The site on this protein adenylyltransferase posed a problem of mixed chemistry. Along one helix, exposed alanine, leucine and tyrosine side chains lay among acidic groups and an arginine, with a strand and a loop alongside. A binder had to cover nonpolar surface without leaving the neighboring charges short of water or partners.

The target sequence was: MHRTVAEKIPEITEICRTHRVKTLELFGSAAGEGFDPATSDLDFVVEFEAMSPAEHADIYLDLARDLEALFARPVDLVEMAPIKNPYFRKAVEESRVPVYAAP

The starting design, an 81-residue minibinder, was: SPEGRAILRKFFELSNGVLDKTNEEITDEDMERAKEAIREAKKYFSKRETKMIVGAVFLPRVDSMNPKQRRLFEELKEIVQ

The two are predicted to dock like this:
Amino acid sequence: MHRTVAEKIPEITEICRTHRVKTLELFGSAAGEGFDPATSDLDFVVEFEAMSPAEHADIYLDLARDLEALFARPVDLVEMAPIKNPYFRKAVEESRVPVYAAP
Amino acid sequence: SPEGRAILRKFFELSNGVLDKTNEEITDEDMERAKEAIREAKKYFSKRETKMIVGAVFLPRVDSMNPKQRRLFEELKEIVQ
Repeated sequence: MHRTVAEKIPEITEICRTHRVKTLELFGSAAGEGFDPATSDLDFVVEFEAMSPAEHADIYLDLARDLEALFARPVDLVEMAPIKNPYFRKAVEESRVPVYAAP
Repeated sequence: SPEGRAILRKFFELSNGVLDKTNEEITDEDMERAKEAIREAKKYFSKRETKMIVGAVFLPRVDSMNPKQRRLFEELKEIVQ
């Protein structure tokens, strides 16, 4: 995991706890190779605790905005549980790195 | 804003409602109400945010969508482009 993300894990942990995140994982260049600290976006796979559509709407927006503010760059949040596309699932699984998991 | 949040919640509720129905159960009104909600959401959220909002609802279920659900997803993507 790139240093840009690794050094912010305490802040990410608090954000995730606040927003009832079950798991957050990094994928793409910041999880592997080719991350440019000056220009690259951040890519996360998220799973939330079970919630209503209205709660999901609020929490998704708030999580995305909090992470973008923390890193001062665009953040893509993907929800992939369950992931059924075997090609896309394989690509994510090959690069994904754990960042947060709820106790 | 409270108005933006209300529209966001409405979009999530309407879109999940469509995603929970069979192809035969989905009406033209169901489809139009979801599209109206995202058009209204564009008044309160950035282009990037509306794209993420559509993705957040539809991408988790992309591999299991019936024809009307897939058509709604494609039409929503055009609206937020």

All structures and binding effects described here were predicted, and none was measured.

At the start, binder helix 1 lay against the target helix. Binder R5 formed salt bridges with target D58 and D62, and binder R9 with D58, while binder L8, F12 and N16 together covered target P53, H56, A57 and L61. From helix 3, binder R48 paired with target E68 and D76, binder E49 paired with target R65, and binder A56 rested on target Y60. In the loops, binder F45 met target L61 and binder D63 met target K84. Each mutant was made from the running best and compared with it.

The binder was first altered by F12S, E49Y and D63S, and its predicted grip was greatly loosened. The swaps removed the ring lying on target P53, H56 and A57, the charge paired with target R65, and the aspartate beside target K84. No reliable bound arrangement emerged, and the damage could not be assigned to any one swap.

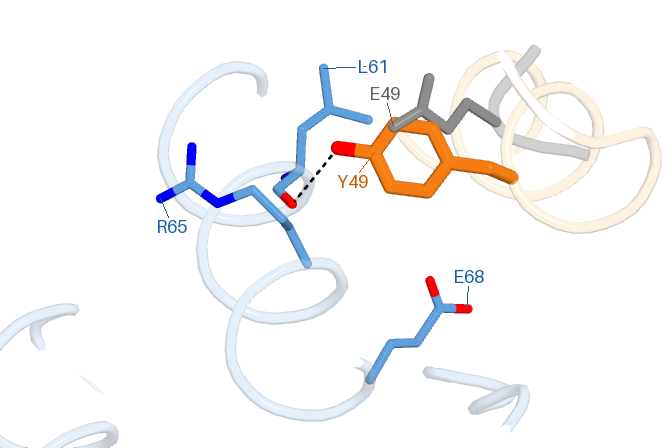
Binder E49Y is shown with target L61, R65 and E68, with the old side chain in gray, the new one in orange and the target residues in blue. The close-ups each come from a single predicted structure, whose polar contacts are dashed; only those that persist from model to model count as bonds in the text.

Following R9M in helix 1, predicted binding was sharply reduced. The arginine had lain against target A54 and D58 and formed a salt bridge with the latter, whereas the mutant could not be placed with confidence. Methionine offered a long, flexible chain without the charge, which suggested that the ion pair mattered.

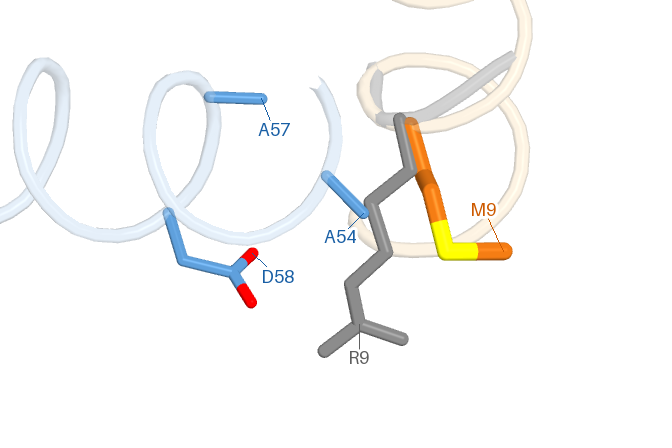
Binder R9M is overlaid on the earlier design's pose beside target A54, A57 and D58.

Modeled next were R9Y, E13L and P60R, which appeared to impair binding severely. Binder E13 had only grazed target P53 and A54, as binder P60 had target E79 and P82. The new contacts were uncertain, but losing the R9 salt bridge again could have been enough to explain the result.

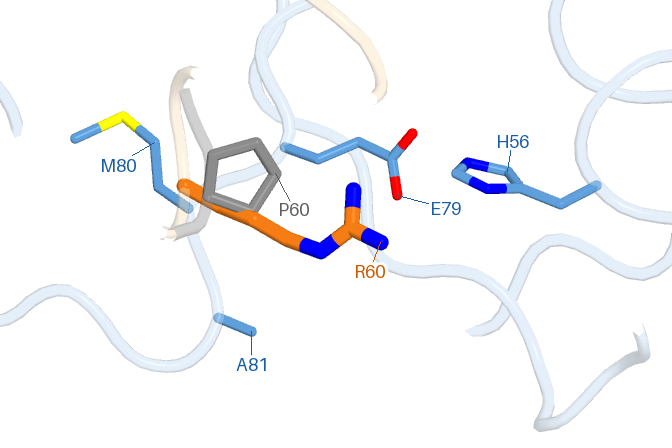
Binder P60R is overlaid on the earlier design's pose beside target H56, E79, M80 and A81.

The swap E13I, in helix 1, tightened the predicted grip, and this mutant became the running best. Like the glutamate, the isoleucine only brushed target P53 and A54, although binder R5 gained a contact with target L61. The local contacts did not explain the gain. Removing a negative charge near a largely acidic target helix may have helped.

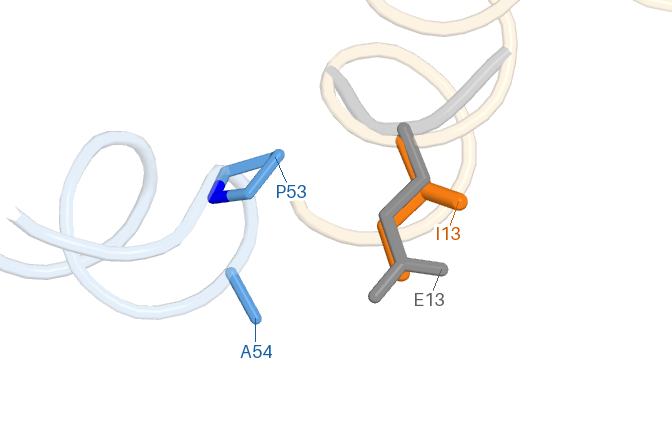
Binder E13I is shown with target P53 and A54.

After F12L, A56H and D63F, computed binding fell steeply, and no dependable complex was found. Binder D63 had made only glancing contact with target I83 and K84, so the other swaps were likelier causes. Leucine offered less surface to target P53, H56 and A57, and histidine may have crowded target Y60 where alanine had fitted.

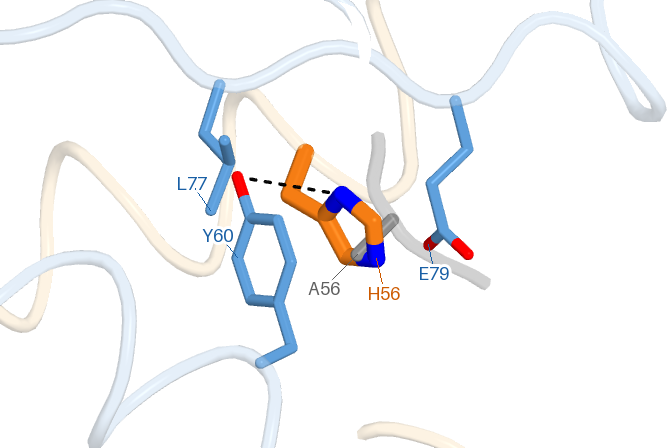
Binder A56H is shown with target Y60, L77 and E79.

A mutant combining F45H, A56R and P60V was predicted to bind far more weakly. Its position on the target was unresolved. Binder F45 and A56 had made nonpolar contacts with target L61 and Y60, respectively, and a polar ring and a long charged chain plausibly suited those spots poorly, though neither swap was tested alone.

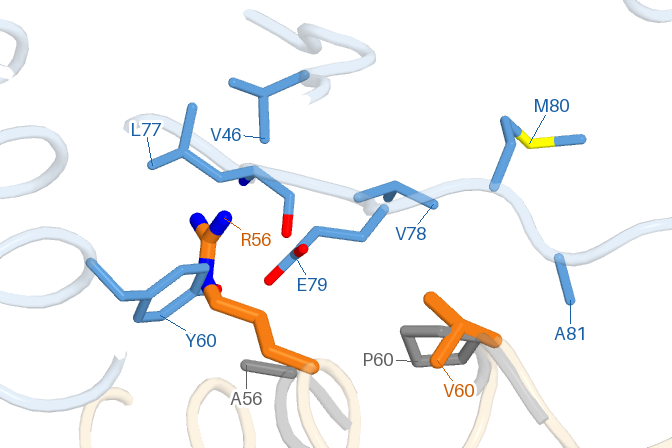
Binder A56R and P60V are overlaid on the earlier design's pose near target Y60, L77, E79, M80 and A81.

The binder was altered by F12W, I13F and R48K, and its modeled hold slackened greatly. Binder W12 kept the old ring's partners and reached target Y60, and binder M52 gained target A64. However, F13 found no steady partner, and binder R5 and N16 lost target L61 and P53, respectively.

Binder R48 had bridged target E68 and D76, lain against P74 and hydrogen-bonded to the V75 backbone, but lysine kept only the E68 salt bridge. Its single amine probably could not replace arginine's broad guanidinium group, although the larger rings might also have displaced helix 1.

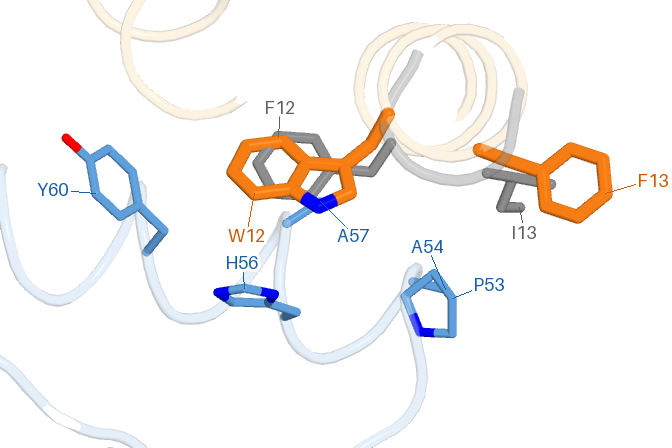
Binder F12W and I13F are shown with target P53, A54, H56, A57 and Y60.

Following F45Y, E49L and T50S, predicted binding was enhanced, and all three swaps entered the running best. Binder Y45 stayed on target L61, while binder L49 gave up the salt bridge to target R65 and only skimmed L61. Binder position 50 had no steady target contact before or after, and binder R5 lost its contact with L61. These changes offered no clear reason for the gain, but the bridge to R65 was evidently dispensable in this combination.

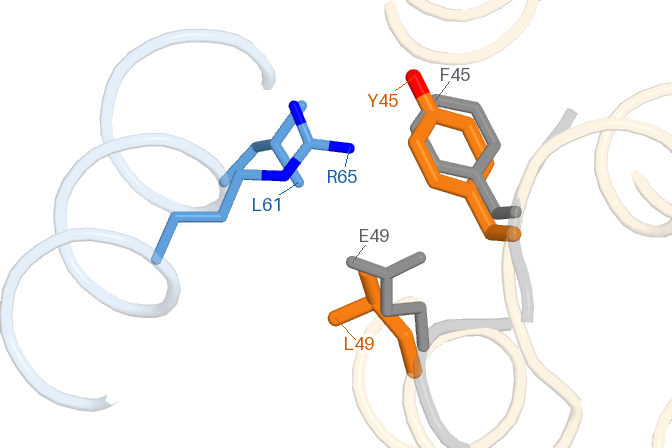
Binder F45Y and E49L are shown with target L61 and R65.

When L8G, R9I and M52Q were modeled, binding appeared badly impaired, with no trustworthy placement of the binder. Binder L8 had covered target A57 and L61, and binder M52 had by then settled against target Y60 and D76. Glycine removed a side chain and could have destabilized helix 1, glutamine made a packing residue polar, and isoleucine could not pair with target D58. Any of these might have contributed.

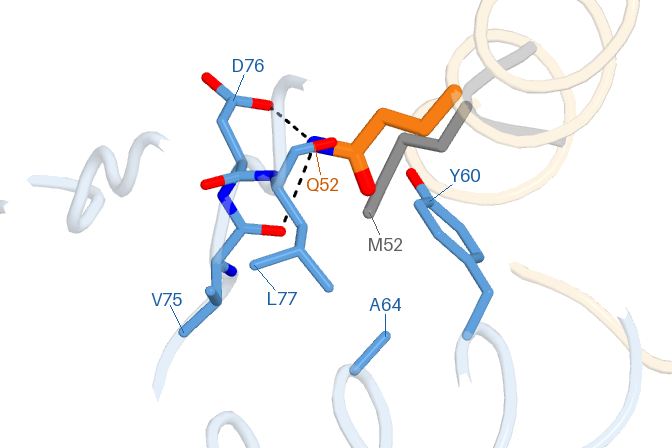
Binder M52Q is shown with target Y60, A64, V75, D76 and L77.

With P2S, R33K and P60I, the computed grip tightened, and the three swaps were carried forward. Binder positions 2 and 33 made no steady contact with the target in either form. In the loop, binder P60 had rested on target E79, whereas I60 lay against target M80 and A81. A branched hydrocarbon meeting nonpolar neighbors was the most direct explanation, though no mutant isolated it.

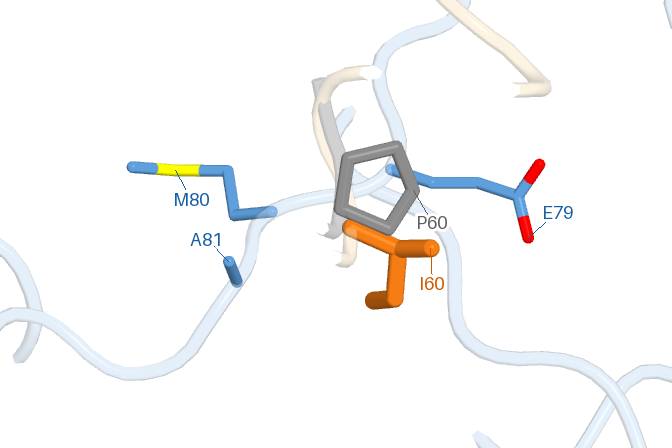
Binder P60I is shown with target E79, M80 and A81.

Following R5K, L49G and I60V, expected binding was much reduced, and the bound geometry became uncertain. Lysine kept the charge of binder R5 but perhaps could not span target D58 and D62. Glycine might have weakened binder helix 3, and valine had less reach toward target M80 and A81. The three effects could not be separated.

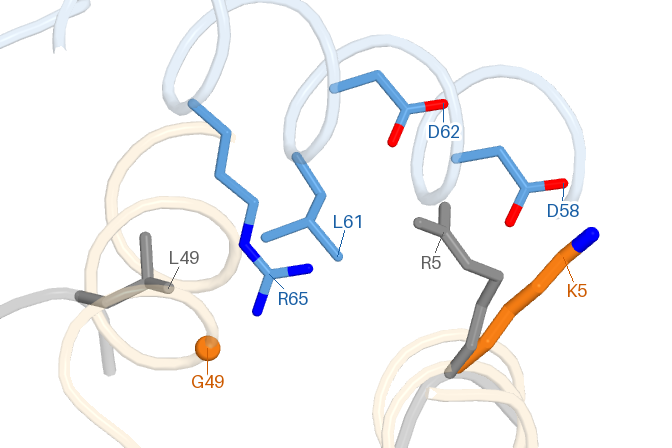
Binder R5K and L49G are overlaid on the earlier design's pose beside target D58, L61, D62 and R65.

The next model carried Y45D, M52R and I60M, which appeared to weaken binding drastically. Binder Y45 had covered target L61, and binder M52 had lain across target Y60, D76 and L77. No convincing complex remained. Placing charges against these partly nonpolar surfaces was a plausible cause, since burying a charge strips away its water, while the part played by I60M was unclear.

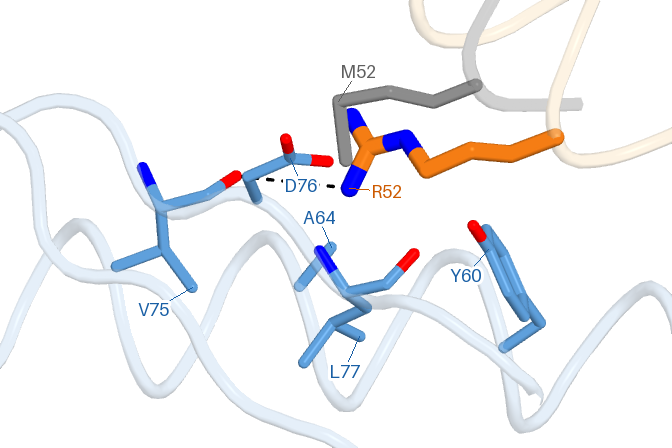
Binder M52R is shown with target Y60, A64, V75, D76 and L77.

The binder was altered by F12L alone, and its predicted hold was far looser. Phenylalanine had spread over target P53, H56 and A57, but the leucine mutant had no well-defined position. Hydrophobicity alone seemed insufficient, perhaps because a flat aromatic face fitted against proline and histidine rings better than a branched chain could.

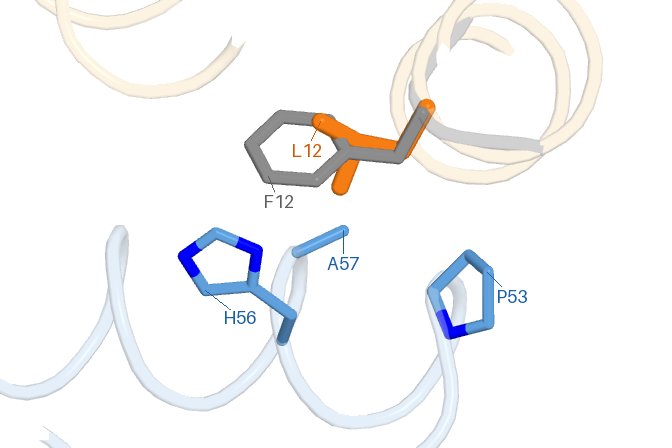
Binder F12L is overlaid on the earlier design's pose beside target P53, H56 and A57.

After R9L, modeled binding dropped sharply, and no new contacts could be assigned reliably. Leucine was well suited to a helix and might have covered target A54, but it had no charge to offer target D58. Together with R9M, this pointed to the salt bridge as the arginine's likely contribution.

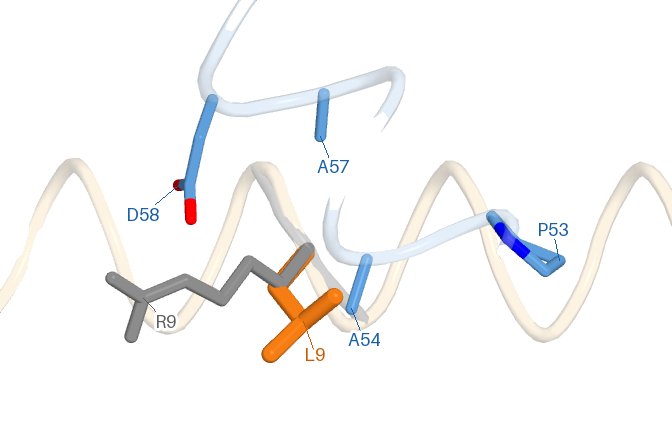
Binder R9L is overlaid on the earlier design's pose beside target P53, A54, A57 and D58.

Modeling M52W, in helix 3, indicated a large loss of binding. Methionine had fitted between Y60 on the target helix and D76 and L77 on the target strand, whereas the mutant could not be seated with any certainty. The rigid indole was probably too bulky for a space that a slender, flexible chain could follow.

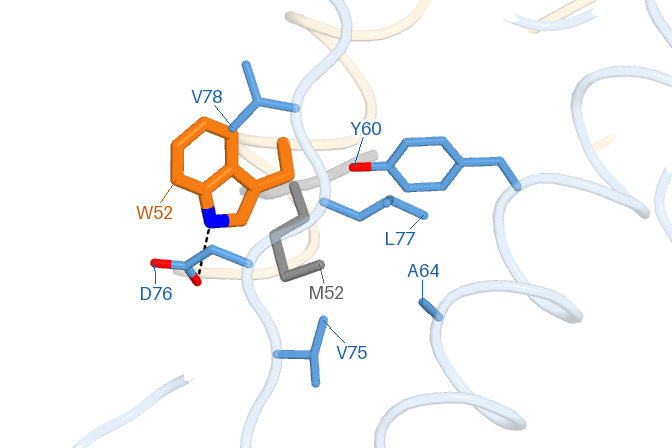
Binder M52W is shown with target Y60, A64, V75, D76, L77 and V78.

The swap F12I greatly loosened the computed grip. The ring's contacts with target P53, H56 and A57 gave way to an unresolved interface. Isoleucine fared as leucine had, supporting the inference that this patch favored the size and flatness of phenylalanine.

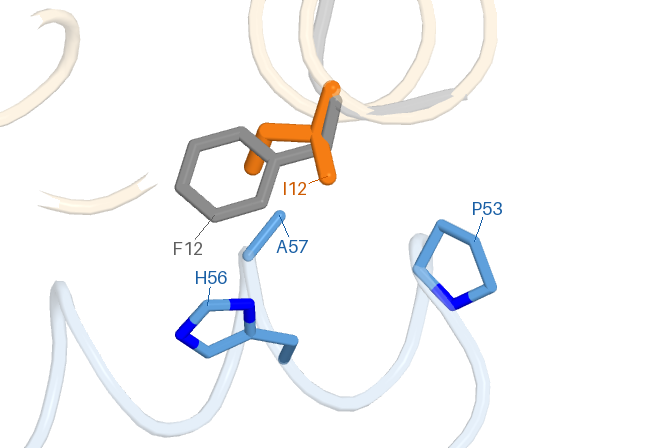
Binder F12I is overlaid on the earlier design's pose beside target P53, H56 and A57.

Following D63W, predicted binding was essentially unaltered, and the swap was not kept. In this binder loop, tryptophan retained the contact with target K84 and added one with target N85. Extra contact with polar residues at the edge of the site apparently brought little benefit.

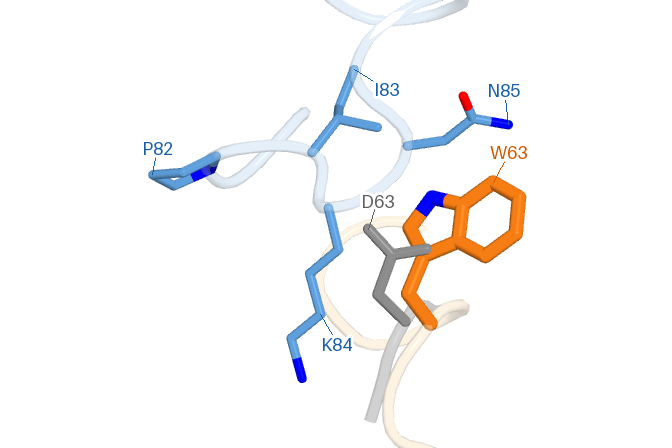
Binder D63W is shown with target P82, I83, K84 and N85.

The modeled swap R5A appeared to impair binding heavily, leaving no credible bound arrangement. Alanine removed the like-charge approach to target R65, but also the salt bridges to target D58 and D62. Those attractions seemed to outweigh any repulsion.

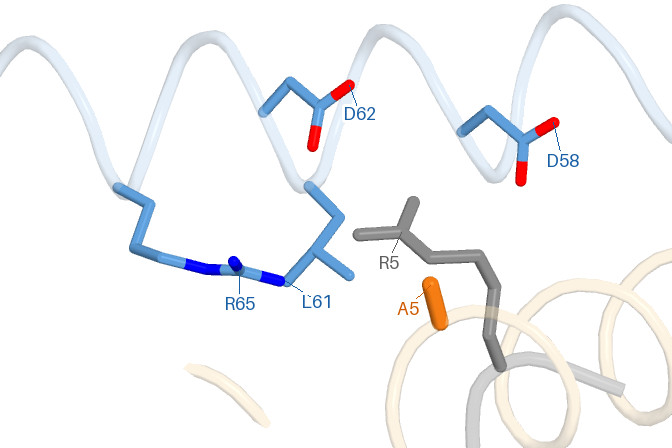
Binder R5A is shown with target D58, L61, D62 and R65.

The best design overall carried P2S, E13I, R33K, F45Y, E49L, T50S and P60I. It was predicted to bind far better than the start, and its interface was modeled with confidence.

Its sequence was: SSEGRAILRKFFILSNGVLDKTNEEITDEDMEKAKEAIREAKKYYSKRLSKMIVGAVFLIRVDSMNPKQRRLFEELKEIVQ

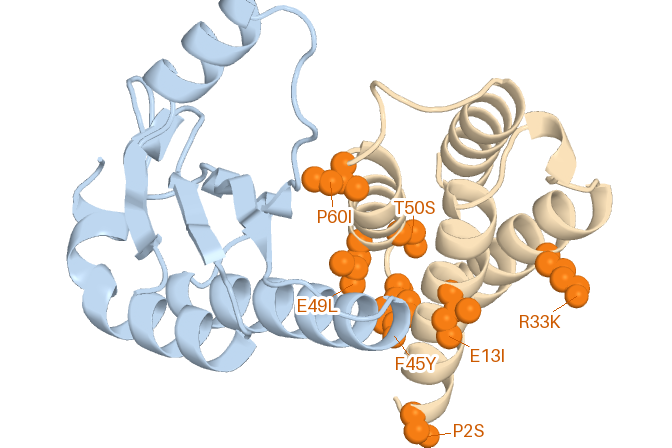
The whole final complex is shown with the target in pale blue, the binder in pale orange and the side chains that differ from the start as orange spheres.

The predictions favored arginines at binder positions 5 and 9 for the acidic patch of target D58 and D62, phenylalanine at 12 for target P53, H56 and A57, and slender methionine at 52 between target Y60 and the strand. Single swaps supported each of these, as well as isoleucine over glutamate at 13. Less direct evidence, from combined swaps, favored binder R48 for target E68 and D76, binder L8 and Y45 around target L61, small binder A56 against target Y60, and binder I60 beside target M80 and A81. Binder position 63 tolerated a much larger residue. The changes to avoid, according to the models, were neutralizing the helix 1 arginines, replacing the F12 ring with an aliphatic chain, and forcing bulk or, less certainly, charge against target Y60 and L61.